The target was transposase ISSpo3 from Pseudomonadota, possibly a single domain of it.

Target sequence: MAKPITIIEFMKMFPDDDACLEHLFHARFGMDHQCSRCGETGKWKKLSKQPAYTCQCGNHVHPMVGTPFHKSHTPLQKWFYAMYLFTTTRHGVPAKELQRQLSVNYKTAWRMGHEIRKYLAAVDGDTPLSGHVEADETYLGGREKARKGQSRLTNKAIVVGMVERNGDVITRVVPDTSRNSLEVTVTENVLPGSRISTDEHKGYSDLNKCGFQHETVHHKSKEYVRGDVHTNTIEGFWAMIKRSIRGTHIHVSKDHLPKYLGEFEFRWNLRHHPEVMFPLLLKRLGS

Starting minibinder: MKINREEYEEYKRQLAEFLKLFRPGDREKIERFVANFPDPRSIPELSGELAEVRQSFRLDYSREELKELYRLLRAIFQYELSQR

The two are predicted to dock like this:
């Protein structure tokens, strides 16, 4: 069984900024990148004083341009180590932990974490779920203290979770819990014909008309399971999120919630294959 | 996404040709999924196989290949359901 790379193996792979840059070059442009000017492949040489590669014809490639690393004063190796930490910890990496591990100021650590979460969020966002899916909604993030005259719920985001049993989870922030919001979200992220289990929330009441095999459990009548009809899997995902937030003392604002959801999806989707997490993140640097 | 019968037959031909780009084990699992979906009795058996294929998709196939696969599957299944 393959195991996640160790910190020692990481340091052998990425001993300095130049090793990280070489990976970034190959991830973004390929092992045999064809020069856009002369058409040659495999002839790229690292410039000694710039984070760039030159073709024999004189054309240059700058692997960091277009990435968050380009204008950062933080060494590229620290970025790669931060990404390693995100793929090897169970409960997330708070900005204070990045600050301590990388010896950077807090604002830098905070920004680095959110840039890495953007990469994590882009892992599998384009492929719908199928088979037997559970759907549920919850309230997350936002300000704990309500503004005067407003409900505490108006300060939180509404999140729909959809989980394929024995598979992946997809989350989406929605504006409300209306049928339009919930059912459109499910339709966009789940293949037609799929079996969908939910509670009896009226926002899911027309899923059968949307091309799904919809079954409900009646939580208000204390029915939580009927055969294989239940929402225990998506509730397990919500519990994982809540434990992560509580264990790291992260305050998750509404504006940044999608990035944290991307991180939580990544951890869930690869939970049985932790050895894939870092290689996949490294591959996505080329996206 | 609504398609007519002619488009459906074309998408099925496209899917069959497209699956030749997949490893035989992955192709077999996808073909079995398509042949049995949406039969409620077969869904529990198929979920684990599709999850395994999805893992392969992350590392072994491009995002463009994955998007095209699911675009074809969605259209085909939508049509088949509309004919019930």
């Amino acid at each position: 069984m393959a195991k996640p790379i160790t910190i020692i193996e990481f340091m052998k792979m990425f001993p300095d900024d130049d090793a990280c840059l070489e990976h970034l070059f190959h991830a973004r442009f390929g092992m045999d990148h064809q020069c856009s000017r002369c058409g040659e492949t495999g002839k790229w040489k690292k410039l000694s004083k710039q984070p760039a590669y030159t073709c024999q014809c004189g054309n240059h490639v700058h692997p960091m341009v277009g990435t968050p690393f380009h204008k950062s004063h933080t060494p590229l190796q620290k970025w790669f180590y931060a990404m390693y930490l995100f793929t090897t910890t169970r409960h997330g990496v708070p900005a204070k932990e990045l600050q301590r591990q990388l010896s950077v100021n807090y604002k830098t650590a905070w920004r680095m974490g959110h840039e890495i979460r953007k990469y994590l969020a882009a892992v599998d966002g384009d492929t719908p779920l199928s088979g037997h899916v559970e759907a549920d909604e919850t309230y997350l993030g936002g300000r704990e203290k309500a503004r005067k005259g407003q409900s505490r719920l108006t300060n939180k985001a509404i999140v729909v979770g959809m989980v394929e049993r024995n598979g992946d989870v997809i989350t989406r922030v929605v504006p409300d819990t209306s049928r339009n919001s919930l059912e459109v979200t499910v339709t966009e992220n789940v293949l037609p014909g799929s079996r969908i289990s939910t509670d009896e929330h009226k926002g899911y009441s027309d899923l059968n008309k949307c091309g799904f095999q919809h079954e409900t459990v009646h939580h208000k009548s204390k029915e939580y399971v009927r055969g294989d009809v239940h929402t225990n899997t998506i509730e397990g995902f919500w519990a994982m999120i809540k434990r992560s937030i509580r264990g790291t003392h992260i305050h998750v604002s509404k504006d940044h919630l999608p990035k944290y959801l991307g991180e939580f999806e990544f951890r869930w989707n690869l939970r049985h294959h932790p050895e894939v997490m870092f290689p996949l993140l490294l591959k996505r640097l080329g996206s | 996404m609504k398609i007519n019968r002619e488009e459906y037959e074309e998408y099925k031909r496209q899917l069959a040709e497209f699956l030749k780009l997949f490893r035989p084990g992955d192709r077999e699992k996808i073909e079995r999924f398509v042949a049995n979906f949406p039969d409620p009795r077969s869904i529990p058996e198929l979920s684990g196989e599709l999850a395994e294929v999805r893992q392969s998709f992350r590392l072994d196939y491009s995002r463009e290949e994955l998007k095209e696969l699911y675009r074809l599957l969605r259209a085909i299944f939508q049509y088949e359901l509309s004919q019930r």

All structures and binding changes here were predicted by a computational model, not measured.

## Mutant 1

R54W/Y61D/K67R/F77L altered the binder's R54, which formed salt bridges with target E164 and D168 and hydrogen bonds with T127 and P128's backbone. Binder Y61 grazed target K283, K67 rested on D126, and F77 on L191. The mutant was predicted to bind far worse, with no reliable placement. Tryptophan cannot pair with acids, which may have contributed.

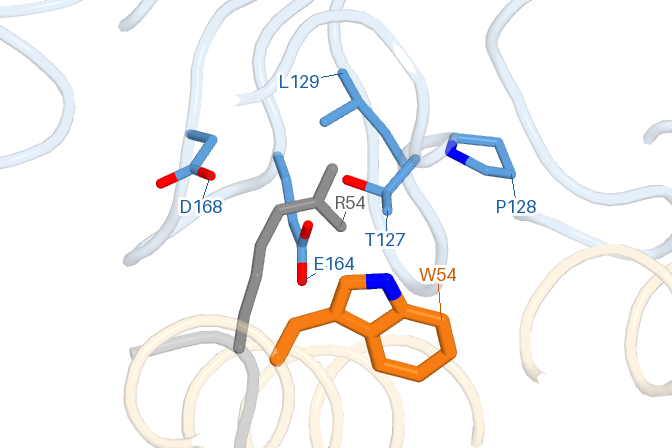
R54W overlaid on the earlier pose, with the old side chain gray, the new one orange, and target residues including E164 and D168 blue. Each close-up shows one of several predicted models, with close polar atoms joined by dashes; only those that persist from model to model count as bonds in the text.

## Mutant 2

In A51K/D60K/R74K, binder A51 and D60 had been peripheral, while R74 hydrogen-bonded to the target's T187 and E188 backbone and lay against L191 and P192. The calculation strongly disfavored it. K74 kept all but the P192 contact, while binder F37 and P38 left target G193. These changes did not clearly explain so large a drop.

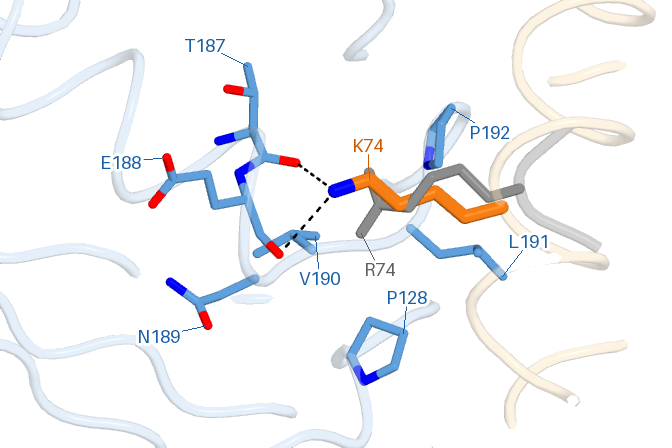
R74K beside target T187, E188, L191 and P192.

## Mutant 3

P38V/R58N/F77R changed binder P38, on target G193; F77, on L191; and R58, which bridged D124 and D168 and lay along L270 and L280. Predicted binding was much worse, and the docking uncertain. Asparagine probably lacked the reach and charge for those aspartates, though putting arginine against a leucine could also have hurt.

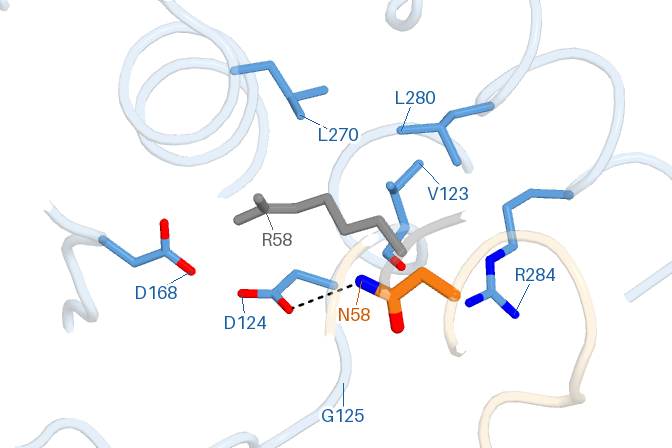
R58N near target D124, D168, L270 and L280.

## Mutant 4

F37I/S47N/R54Q/Q78R replaced the binder's acid-pairing R54, along with F37 on target G193 and S194, Q78 on P192, and the marginal S47. It was heavily disfavored by the calculation, which found no convincing pose. Glutamine can hydrogen-bond but is neutral, so lost salt bridges were one plausible cause.

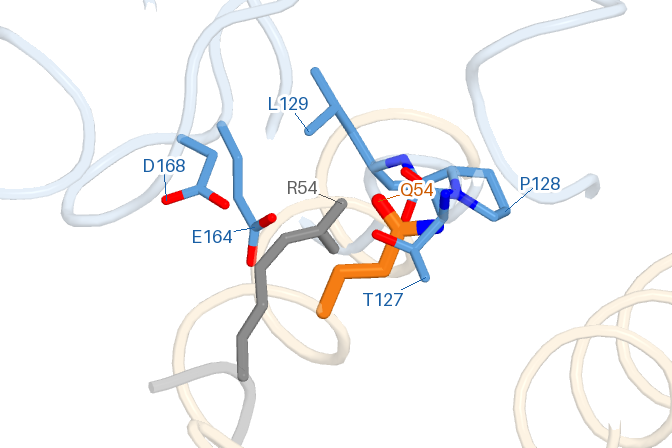
R54Q overlaid on the earlier pose, near target E164 and D168.

## Mutant 5

R54H/D60W/R63H changed binder R54, the peripheral D60, and R63, which paired with target D126 and hydrogen-bonded to A122's backbone. This combination was predicted to bind far worse and could not be placed reliably. Histidine, short and mostly uncharged, was likely a poor substitute for either arginine.

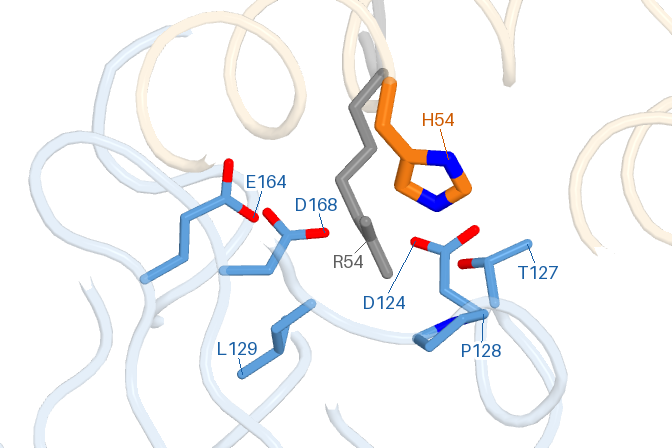
R54H overlaid on the earlier pose, near target T127, E164 and D168.

## Mutant 6

Q55R edited a binder glutamine that hydrogen-bonded to the target's N269 backbone and touched H273. The calculation favored it, and it became the template. R55 formed a salt bridge with target D168 and lay on L270, while binder F33 gained contacts with target S130 and L191. This lone edit suggested that the acidic patch welcomed another positive charge.

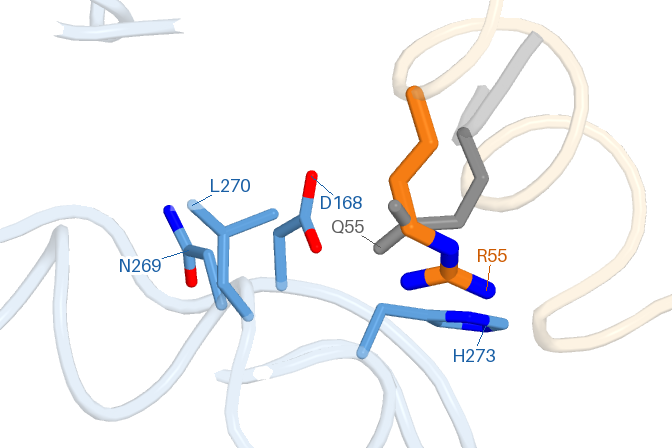
Q55R among target D168, N269, L270 and H273.

## Mutant 7

G48N/R54Q/R63L/K67I touched binder G48, whose backbone bonded to target E164 and R165; R54, paired with D168; and R63 and K67, both paired with D126. The mutant was predicted to bind much worse than the template, with no dependable pose. Stripping positive charge from opposite these aspartates was the likely problem.

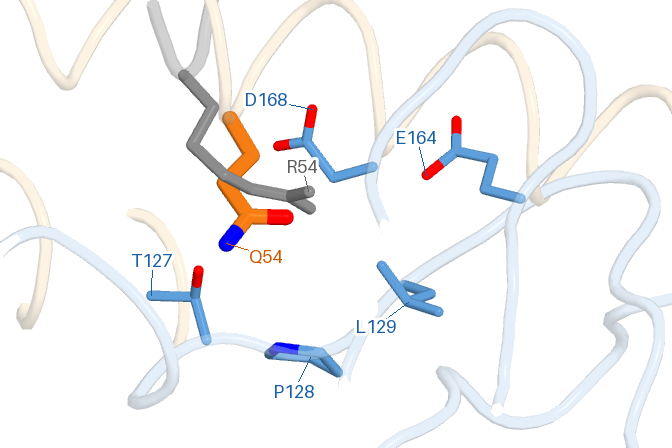
R54Q overlaid on the earlier pose, beside target P128 and D168.

## Mutant 8

L59F enlarged a binder leucine that sat on target V276 and L280, its backbone bonded to K283. Predicted binding became far worse. F59 kept those contacts, but binder F33 lost target S130 and L191, and F37 lost S194. Perhaps the ring fitted only by nudging the binder, loosening distant contacts.

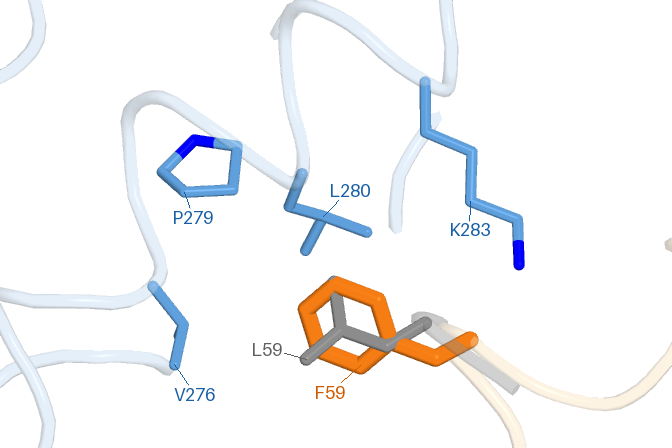
L59F against target V276, L280 and K283.

## Mutant 9

G48A/R55L/L59M/L66Y changed the binder's backbone-bonded G48, R55 at target D168, L59 on V276 and L280, and L66 on T127. The calculation disfavored it. L55 traded the salt bridge for packing on target H273 and V276, A48 lost steady contact, M59 lost the K283 bond, and Y66 only skimmed the surface. The new packing apparently did not repay the polar losses.

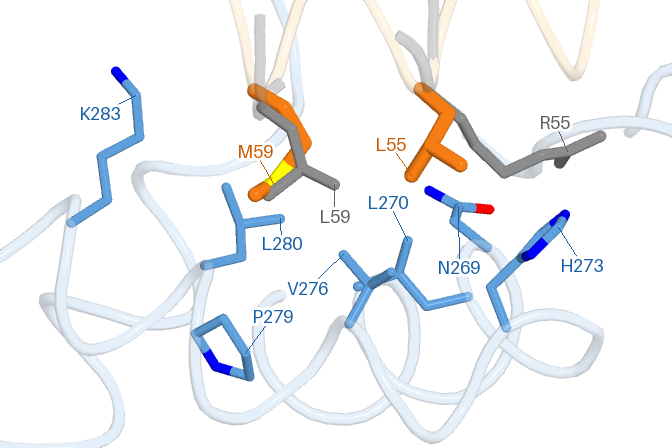
R55L and L59M near target H273, V276 and L280.

## Mutant 10

In S47L/Y70F/R74K/L81V, binder S47 had bonded to the target's H132 and R165 backbone. Y70 lay on target T127 and P128, R74 on P192, and L81 on P192 and G193. The mutant was predicted to bind better and became the template.

The pose shifted, settling L47 against target S130, L191, G193 and S194. F70 kept the tyrosine's packing, K74 bonded to the T187 and E188 backbone, and V81 stayed on P192. Burying the leucine may have helped, but no edit was isolated, and R74K had also appeared in the disfavored mutant 2.

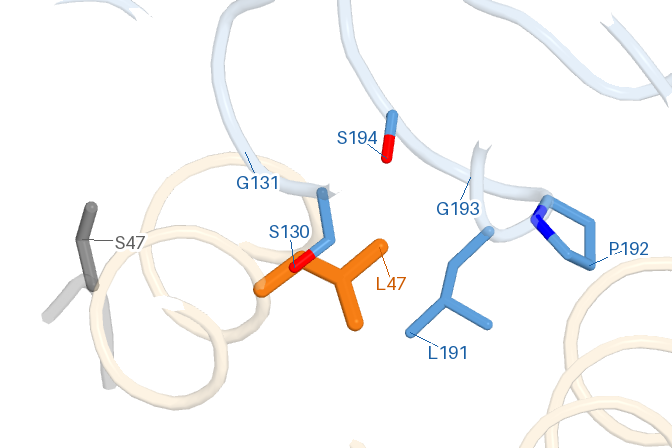
S47L near target S130, L191, G193 and S194, with the old binder overlaid on the new pose.

## Mutant 11

I3V/F18H/Q78A edited binder I3 and F18, neither in steady contact with the target, and Q78, which rested on target P192. It was favored by the calculation, and all three edits entered the template. V3 and H18 remained off the interface and A78 merely brushed P192, so the contacts did not explain the gain.

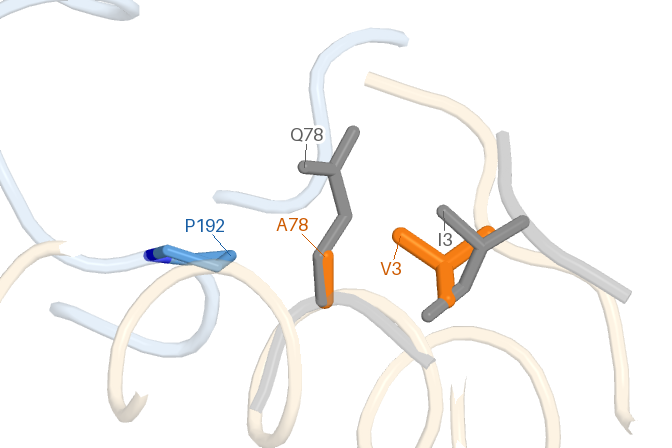
Q78A and I3V, shown with target P192.

## Mutant 12

R54L/R55Q/K74R/V81R replaced binder R54 and R55, both paired with target E164, plus K74 at the T187 and E188 backbone and V81 on P192. The model predicted far worse binding and gave no trustworthy pose. Neutralizing both arginines probably left the acidic patch poorly matched.

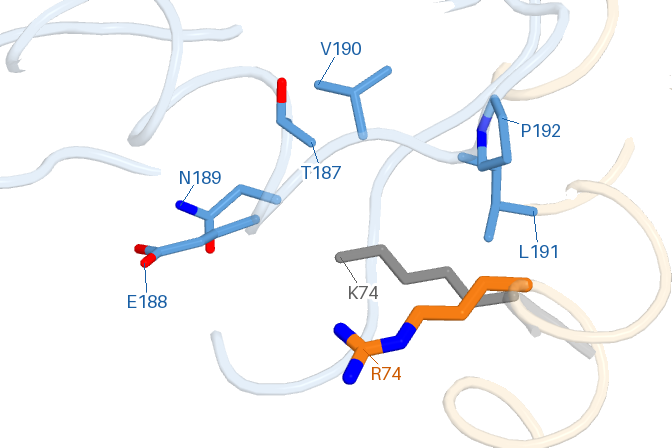
K74R overlaid on the earlier pose, near target T187, E188 and L191.

## Mutant 13

L47T/R63W/F70V altered binder L47 by target L191, R63 at D126, and F70 on T127 and P128. The calculation strongly disfavored this set, leaving its placement unresolved. Smaller side chains at 47 and 70 likely gave up packing, and tryptophan could not replace the salt bridge.

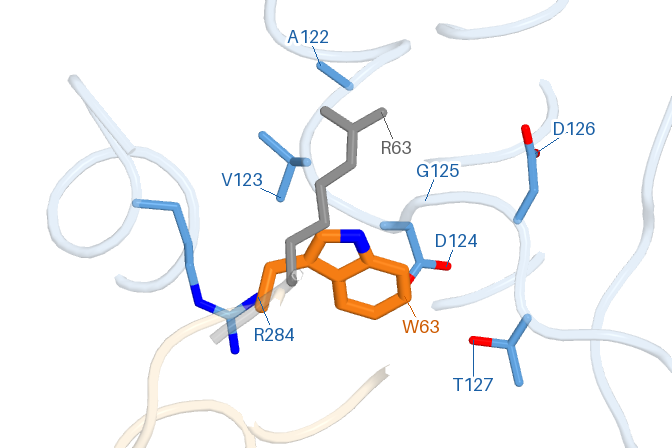
R63W near target A122, D126 and R284.

## Mutant 14

R54Q/L59I/L66I/F70L changed binder R54 at target E164 and D168, L59 on V276 and L280, F70 on T127 and P128, and the now marginal L66. It was predicted to bind much worse, without a credible pose. The hydrophobic swaps were conservative, making the lost charge a natural suspect, although L59F had shown that position 59 was sensitive too.

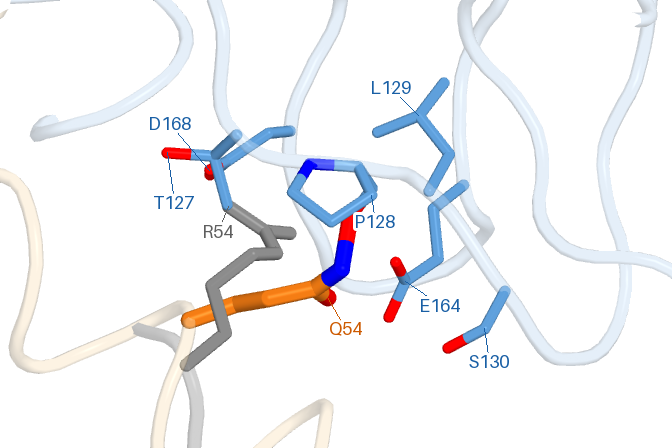
R54Q beside target T127, P128, E164 and D168.

## Mutant 15

A51R/F70T/A78I replaced binder F70, on target T127 and P128, and two alanines that only brushed the target, A51 at S130 and E164 and A78 at P192. The result was strongly disfavored by the calculation, with no settled placement. Losing the ring could have been responsible, as could crowding at either alanine site.

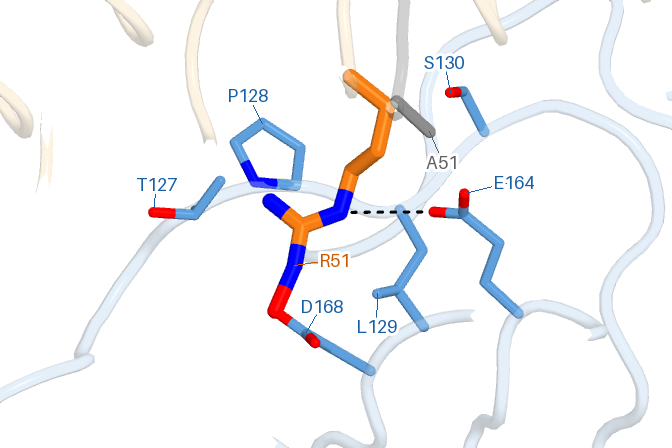
A51R near target S130, E164 and D168.

## What the predictions favor

The best design was mutant 11, predicted to bind far better than the start. It carried I3V/F18H/S47L/Q55R/Y70F/R74K/Q78A/L81V.

Final sequence: MKVNREEYEEYKRQLAEHLKLFRPGDREKIERFVANFPDPRSIPELLGELAEVRRSFRLDYSREELKELFRLLKAIFAYEVSQR

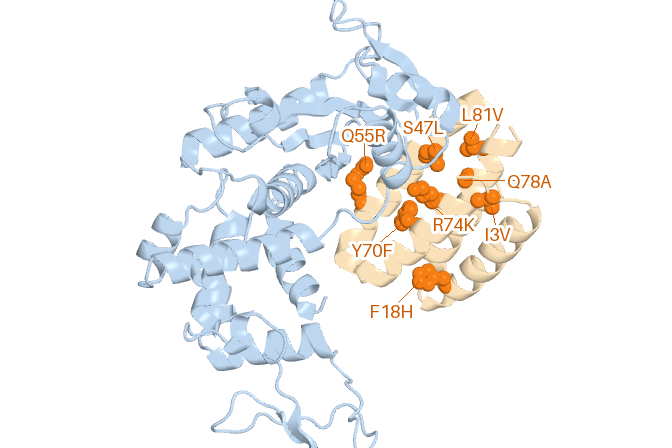
The final complex, with the target pale blue, the binder pale orange, and side chains that differ from the start as orange spheres.

Above all, the predictions favored long, positive side chains facing the target's acids: binder R54, R55 and R58 around target D124, E164 and D168, and R63 at D126. Only the benefit of R55 was shown by a single edit.

Around these, the preferred binder had leucine at 59 on target V276 and L280, an aromatic ring at 70 on T127 and P128, and leucine at 47 near L191 and G193. Binder K74 bonded to the target's T187 and E188 backbone, while F77 and V81 covered L191 and P192.

The calculations argued against phenylalanine at binder position 59. Neutralizing the interface arginines, shrinking the ring at 70, and putting a long, basic residue at 51 also looked best avoided, though those edits always came with others.